Substitutions in a minibinder against a Varroa serine hydrolase domain-containing protein

Target sequence: MSGQKLRILALHGYQQDAASFRSKCGAFRQKTKSLADYVIIDAPLIIDGDSKKRGWLYENVEASASDSPEDPTGLQSSLDAIGDAVVKEGPFDGIFAFSQGASLACLLLHFLEKPHPTYKLNPRVNFRFIVCVCGVEPRSHQVATPIEIPSLHLIGKTDQVISPERARAFSRLFKNPEIFEYDGGHHVPASGETGNIIRKFLTNFLTAK

Starting binder sequence: MSRAERAARAKKRVKRIVKRYQDALWDPSNTNEDRERIKEETIRQLEEVLATGDLEPRMARWTEPFVQHVRWVVVTIE

The two are predicted to dock like this:
Amino acid sequence: MSGQKLRILALHGYQQDAASFRSKCGAFRQKTKSLADYVIIDAPLIIDGDSKKRGWLYENVEASASDSPEDPTGLQSSLDAIGDAVVKEGPFDGIFAFSQGASLACLLLHFLEKPHPTYKLNPRVNFRFIVCVCGVEPRSHQVATPIEIPSLHLIGKTDQVISPERARAFSRLFKNPEIFEYDGGHHVPASGETGNIIRKFLTNFLTAK
Amino acid sequence: MSRAERAARAKKRVKRIVKRYQDALWDPSNTNEDRERIKEETIRQLEEVLATGDLEPRMARWTEPFVQHVRWVVVTIE
């Protein structure tokens, strides 16, 4: 075995941080350990003055106006954080994103395909696939055209934070989404069946495609 | 009306306008034409608030780049 593994950038949800997300996705990472290594980074926005509560995009006007009025959605700060991670820890094969992490990721992937006139993304940033868990559309941005790269969407059937209907709507931002709806709520799933679905998806990228 | 009261009112207007814009983007029943109409109205309304001069400086510095963000929001074209 050459030891070739996928290298995946992991994006946590709103009001989480890299440390707490590492714990919350540990079982998921174990189920894919033979196929992938994960790099988990902190989102740049500090929520409610608590450095352990991070976000990729501001959820309300008051938070953003207090912290960074010239970047009102927080999007540029988050794109910069991804660029920094790619420079320092990359290259990456794909993204693993939970909840608001997926909201950021879809904008980033859209901009890779359709560069934005004002938002800047480091030219080294590139990803071949994404796994979204409980994905949700950004509140202040739109994706204009379907995102081309392969995607897997894990949707919690009893999710009370992001309804299955909203997560399915999010998946339609992608051209050819693969969808798996698991028995569970707003968390990173780690059942044996989920593990099989994820490993099957990731296996497609282990060769130079 | 006092300066503080005008500033509080202006901030509330910005918050309502932004929330309506966000709700429209989140509503899957809205067409791209609906969203473009809401985008244009959002810009107009926020510019009206800015023109009053009532916003506190930090809030105005937030609102100006937010208007620019709305101008550049990419709308799905069918």

All structures and binding effects described here are model predictions, and none was measured experimentally.

Trial 1. With Q22W, the binder was predicted to grip the target less well than the starting design. Q22, in the binder's first helix, had rested against target R139 and hydrogen-bonded to target S140. The variant could not be placed reliably, so its contacts were unknown. Tryptophan is bulkier and lacks the glutamine amide, and may have been hard to accommodate in this version of the binder. The starting design remained the current lead.

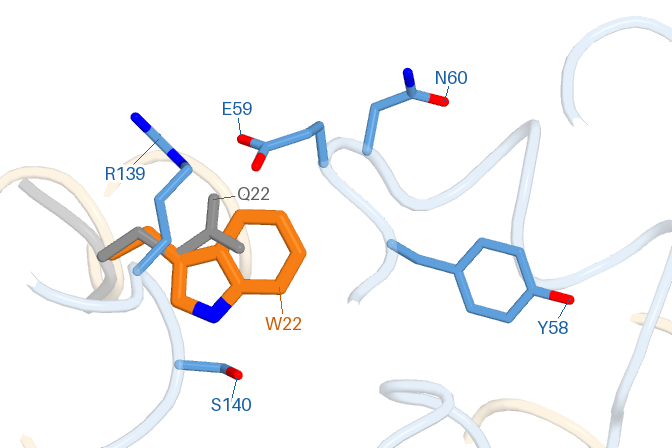
Q22W near target N60, R139 and S140, with the old side chain in gray, the new one in orange and target residues in blue. Only one of the repeated predictions is pictured each time, with dashes for its possible hydrogen bonds; the text goes by what most predictions agree on, which may be fewer bonds.

Trial 2. With Q22H/R61H/T76M in place, predicted binding was far worse, and no dependable binding mode emerged. Binder R61, in the third helix, had only grazed target P69 and E70, and binder T76, in the terminal loop, had grazed target A144. Disturbing the closer contact of Q22 with target R139 and S140 was a plausible cause, although the substitutions were not separated. All were discarded.

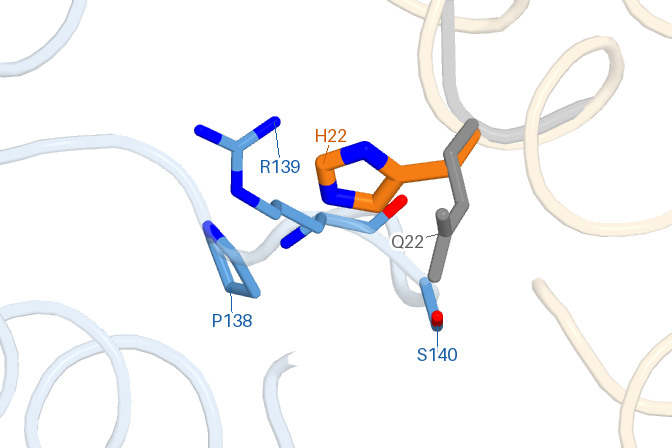
Q22H, laid onto the earlier design's pose, beside target P138, R139 and S140.

Trial 3. Relative to the current lead, W26D/W62Q/H69Q made the predicted interaction much weaker. Binder W26, just after the first helix, had lain against target V136, R139 and R166. In the third helix, W62 had covered target V61, S64, A65, P69 and P72, with hydrogen bonds to S64 and the P72 backbone. Binder H69 had touched target T73 and H141 and hydrogen-bonded to Y119 and the S140 backbone. Exchanging these rings for smaller polar groups probably removed much of the buried surface. The variant's position was uncertain, and it was dropped.

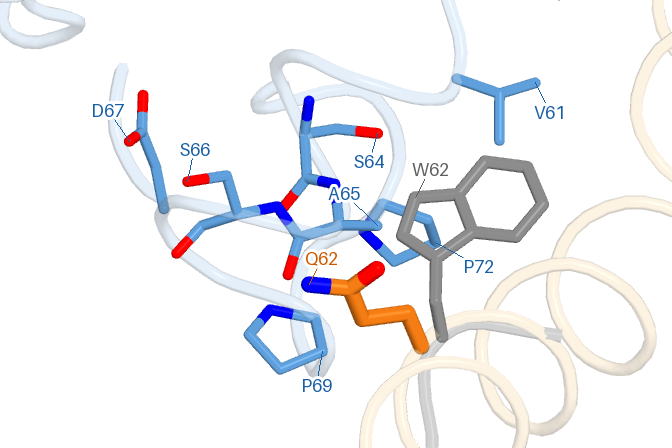
W62Q, laid onto the earlier design's pose, among target V61, S64, A65, P69 and P72.

Trial 4. Carrying F66L, the binder was expected to attach far less firmly. F66, in the third helix, had sat against target P72 and T73. Leucine is also hydrophobic, but its shorter, branched side chain may have failed to reach or fit this surface. No trustworthy pose was available to check this, and F66 was retained.

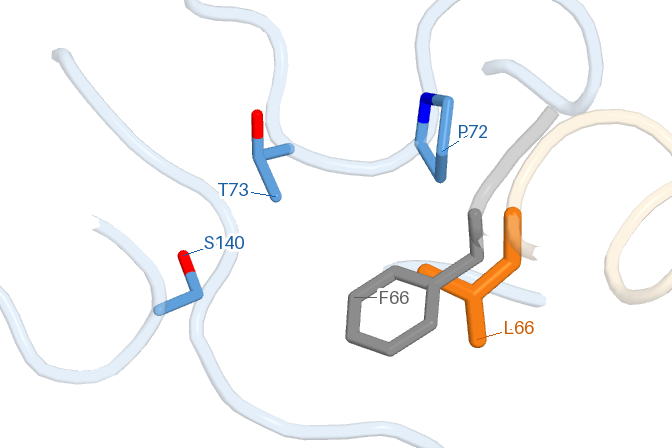
F66L beside target P72, T73 and S140.

Trial 5. R58N/W62H/V75H was predicted to bind worse than the current lead and was not kept. Binder R58, in the third helix, had hydrogen-bonded to the backbone of target A65 and S66 and leaned on target P69, whereas binder V75 had scarcely reached target Q142. Asparagine lacks the reach of arginine, and histidine offers less surface than W62 had presented around target S64 and A65. Either change could have mattered, but the modelled complex was too uncertain to interpret.

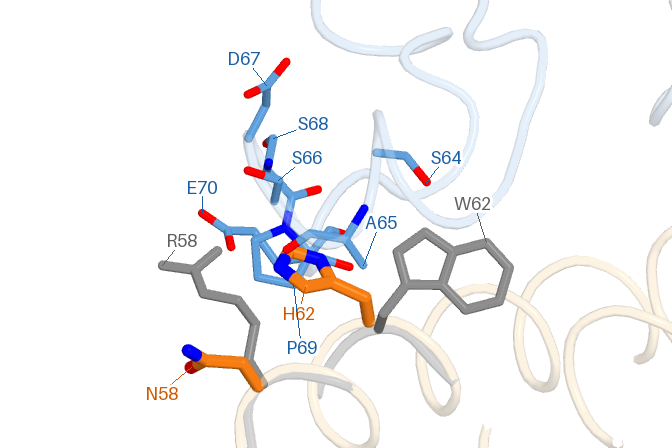
W62H and R58N, laid onto the earlier design's pose, near target S64, A65, S66 and P69.

Trial 6. K15I/Q22F/T76S diminished predicted binding and left the binder's placement unresolved. Binder K15, in the first helix, had contacted target V61 and formed a salt bridge with target E62. Isoleucine cannot make that charge pair, and phenylalanine cannot reproduce the side-chain hydrogen bond from binder Q22 to target S140. Binder T76 had been peripheral. The polar losses may have contributed, and the current lead was unchanged.

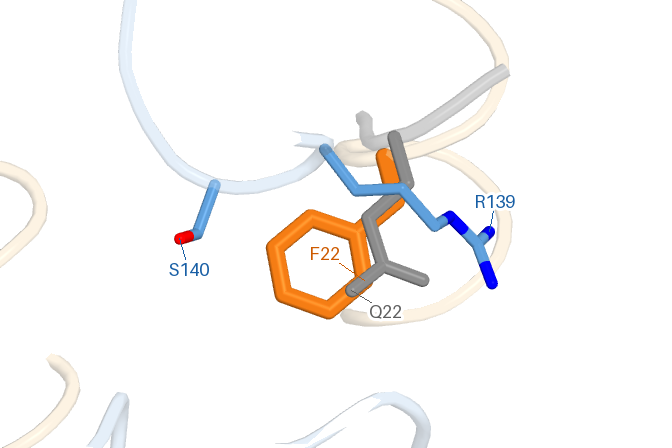
Q22F beside target R139 and S140.

Trial 7. With V74P, the binder was predicted to grip the target better. V74, in the terminal loop, had brushed target A144, and the proline made similarly slight contact with target Q142. The larger changes were elsewhere. Binder Q22 gained a hydrogen bond to target R139, and the backbone of binder L25 gained one to target Q142. Binder W26 moved against target E137, giving up contact with V136 and R139 and its backbone hydrogen bond to R166. Proline restricts the backbone, so the benefit may have come from shaping the loop and adjusting how the binder sat. This variant became the current lead.

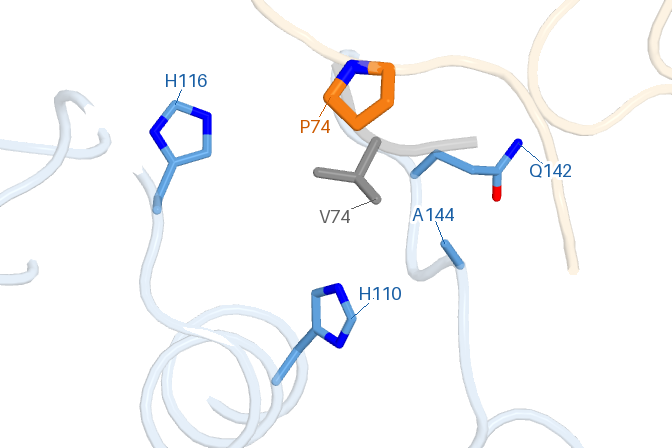
V74P with target H110, H116, Q142 and A144.

Trial 8. With L25G/R35Q/R58M in place, the modelled interaction was far poorer and had no well-defined geometry. Binder L25, at the end of the first helix, had nestled against target S140 and H141, while R35, in the second helix, had been marginal to target Q142. Glycine removes the leucine side chain and tends to loosen helices. Methionine lacks the guanidinium group suited to bonding with the backbone of target A65 and S66, as binder R58 had done. The individual costs were unknown, and the set was rejected.

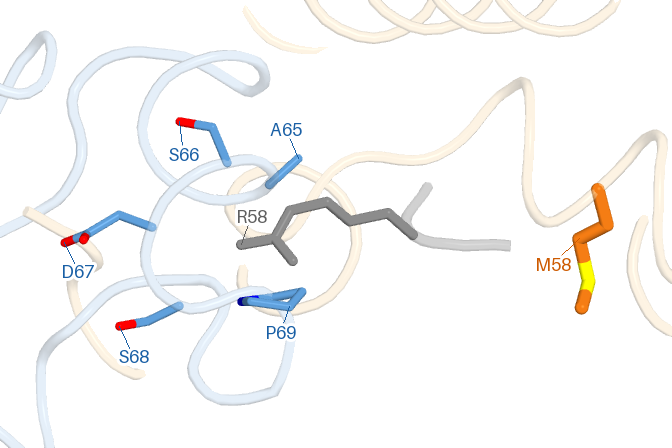
R58M, laid onto the earlier design's pose, near target A65, S66 and P69.

Trial 9. Relative to the current lead, Y21F made the predicted interaction much stronger. Both the tyrosine and the phenylalanine, in the binder's first helix, made only glancing contact with target S140. Elsewhere, binder W72 gained contact with target T118 and binder P74 with target Q142, while binder V73 lost contact with target H141. These small changes did not explain so large a gain, although removing the hydroxyl may have improved packing within the binder. Y21F was carried forward with V74P.

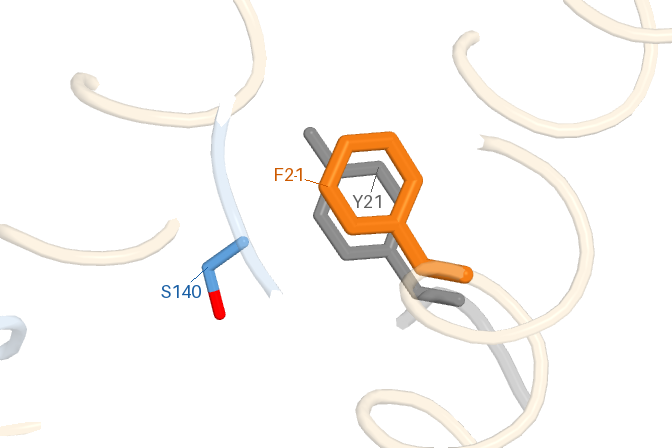
Y21F beside target S140.

Trial 10. Carrying Q22K/L25I/T76L, the binder was expected to attach much less firmly, and no credible pose was found. Binder Q22 had been hydrogen-bonding to target R139 and S140, and lysine would bring a positive charge toward that arginine. Isoleucine, branched close to the backbone, might also have fitted target S140 and H141 less well than binder L25. Binder T76 had made little contact. None of these substitutions was adopted.

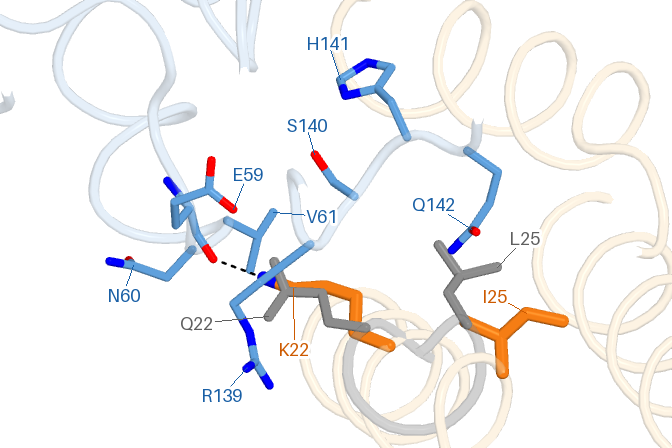
Q22K and L25I near target R139, S140, H141 and Q142.

Trial 11. Q22D was predicted to bind about as well as the current lead. The aspartate formed a salt bridge with target R139 in place of the glutamine's hydrogen bond, and bonded to both the side chain and backbone of target S140. Binder F66, H69 and I77 gained contact with target S140, Y119 and A144, respectively, but binder R58 lost its hydrogen bond to the target A65 backbone. That loss, or the cost of stripping water from a charged group, may have offset the gains. Q22 was retained.

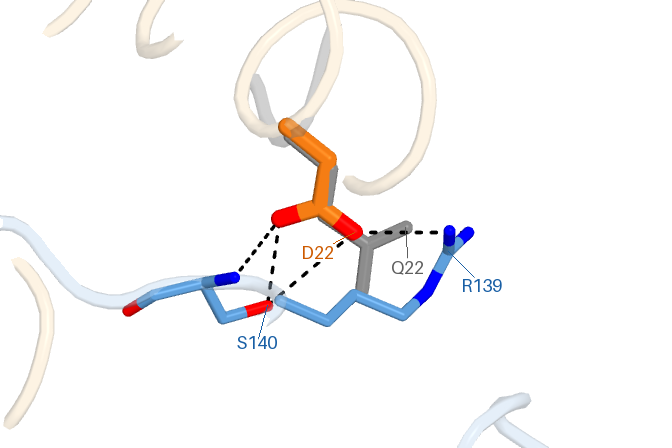
Q22D beside target R139 and S140.

Trial 12. V18I/R58F/P74Q greatly diminished predicted binding, and the binder shifted on the target. Binder V18, in the first helix, had touched target V61, and binder R58 had bonded to the backbone of target A65 and S66. Neither replacement kept a consistent contact. Binder Q74 met target T145, whereas the proline had lain against Q142 and A144. Despite new contacts, including a hydrogen bond from binder H69 to target H116, binder K15 drew away from target E62 and binder Q22 from target R139. No single substitution could be blamed, and all were discarded.

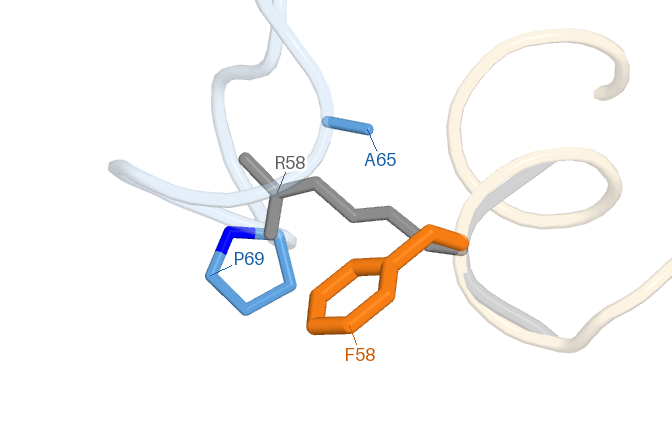
R58F near target A65 and P69, with the old binder laid onto the new pose.

Trial 13. With F66R, the binder was predicted to grip the target far less well, and its position could not be established. The phenyl ring had provided a nonpolar partner for target P72 and T73. A charged arginine probably suited that surface poorly, and the result with leucine suggested that shape mattered as well. The current lead stood.

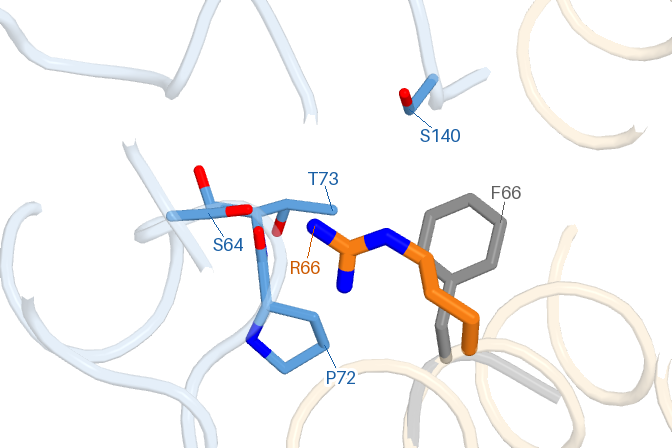
F66R, laid onto the earlier design's pose, near target S64, P72, T73 and S140.

Trial 14. With Q22W/F66M/V73N in place, predicted binding improved. Binder W22 gave up the glutamine's hydrogen bonds but spanned target N60, V61, R139 and S140. Binder M66 kept contact with target P72, though not T73, its flexible, unbranched chain perhaps fitting where leucine had not. Binder V73, in the terminal loop, had skimmed target S140 and Q142, whereas N73 hydrogen-bonded to the backbone of both and touched H141. Binder D23 gained a salt bridge with target R139. Binder W26 settled against target R139 and H141 but lost a hydrogen bond to the H141 backbone, and binder K11 lost its salt bridge with target E62. Q22W alone had been unfavorable in trial 1, so its effect apparently depended on the surrounding sequence, and credit could not be divided. All three were carried forward.

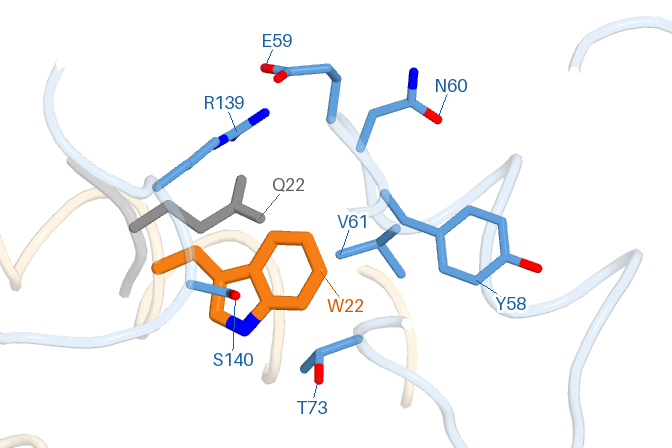
Q22W among target N60, V61, R139 and S140.

Trial 15. Relative to the current lead, W72E made the predicted interaction weaker. Binder W72, at the end of the third helix, had lain against target H116 and P117. Glutamate preserved the backbone hydrogen bond to target H116 and added a hydrogen bond to target T118, but lost the ring's packing. Binder N73 and P74 also lost contact with target H141, although binder W26 regained its bond to that residue's backbone. The polar gains apparently did not repay the lost surface, and W72 was kept.

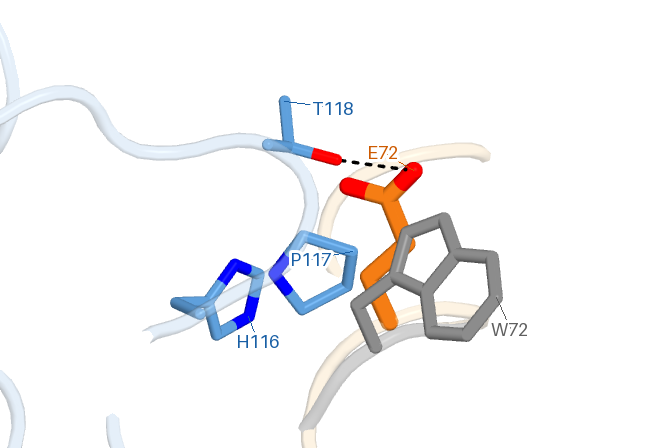
W72E beside target H116, P117 and T118.

The best design overall came from trial 14 and carried Y21F/Q22W/F66M/V73N/V74P. It was predicted to bind far better than the starting design, with a confidently modelled interface.

Final binder sequence: MSRAERAARAKKRVKRIVKRFWDALWDPSNTNEDRERIKEETIRQLEEVLATGDLEPRMARWTEPMVQHVRWNPVTIE

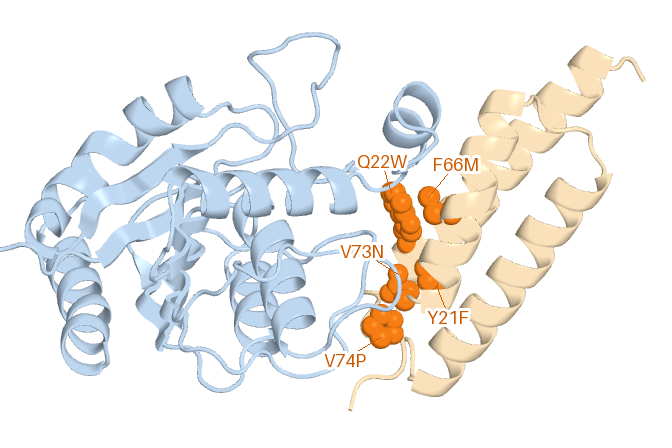
The final complex, with the target in pale blue, the binder in pale orange and side chains that differ from the start as orange spheres.

The predictions favored large rings at several binder positions: W62 over target V61, S64, A65, P69 and P72, W26 along target E137 to V143 and L173, and W72 against target H116 and P117. Nonpolar contacts from binder V18 to target V61 and from binder L25 to target S140 and H141 accompanied them. The polar contacts joined binder K15 to target E62, D23 to target R139, R58 to the target S66 backbone, H69 to target Y119 and S140, and N73 to the backbone of target S140 and Q142. Most of these positions were changed only in combination or not at all, so their individual importance remained inferred. F21 and P74 each improved predicted binding when introduced separately, despite little direct contact at the time.

At binder position 22, the predictions accepted glutamine or aspartate, and favored tryptophan only in the later design alongside M66 and N73. Position 66 suited phenylalanine or, in that combination, methionine against target P72. The predictions argued against leucine or arginine at 66 and glutamate at 72. Less directly, they disfavored shrinking W26, W62 or L25, replacing R58, or placing lysine at position 22 beside target R139.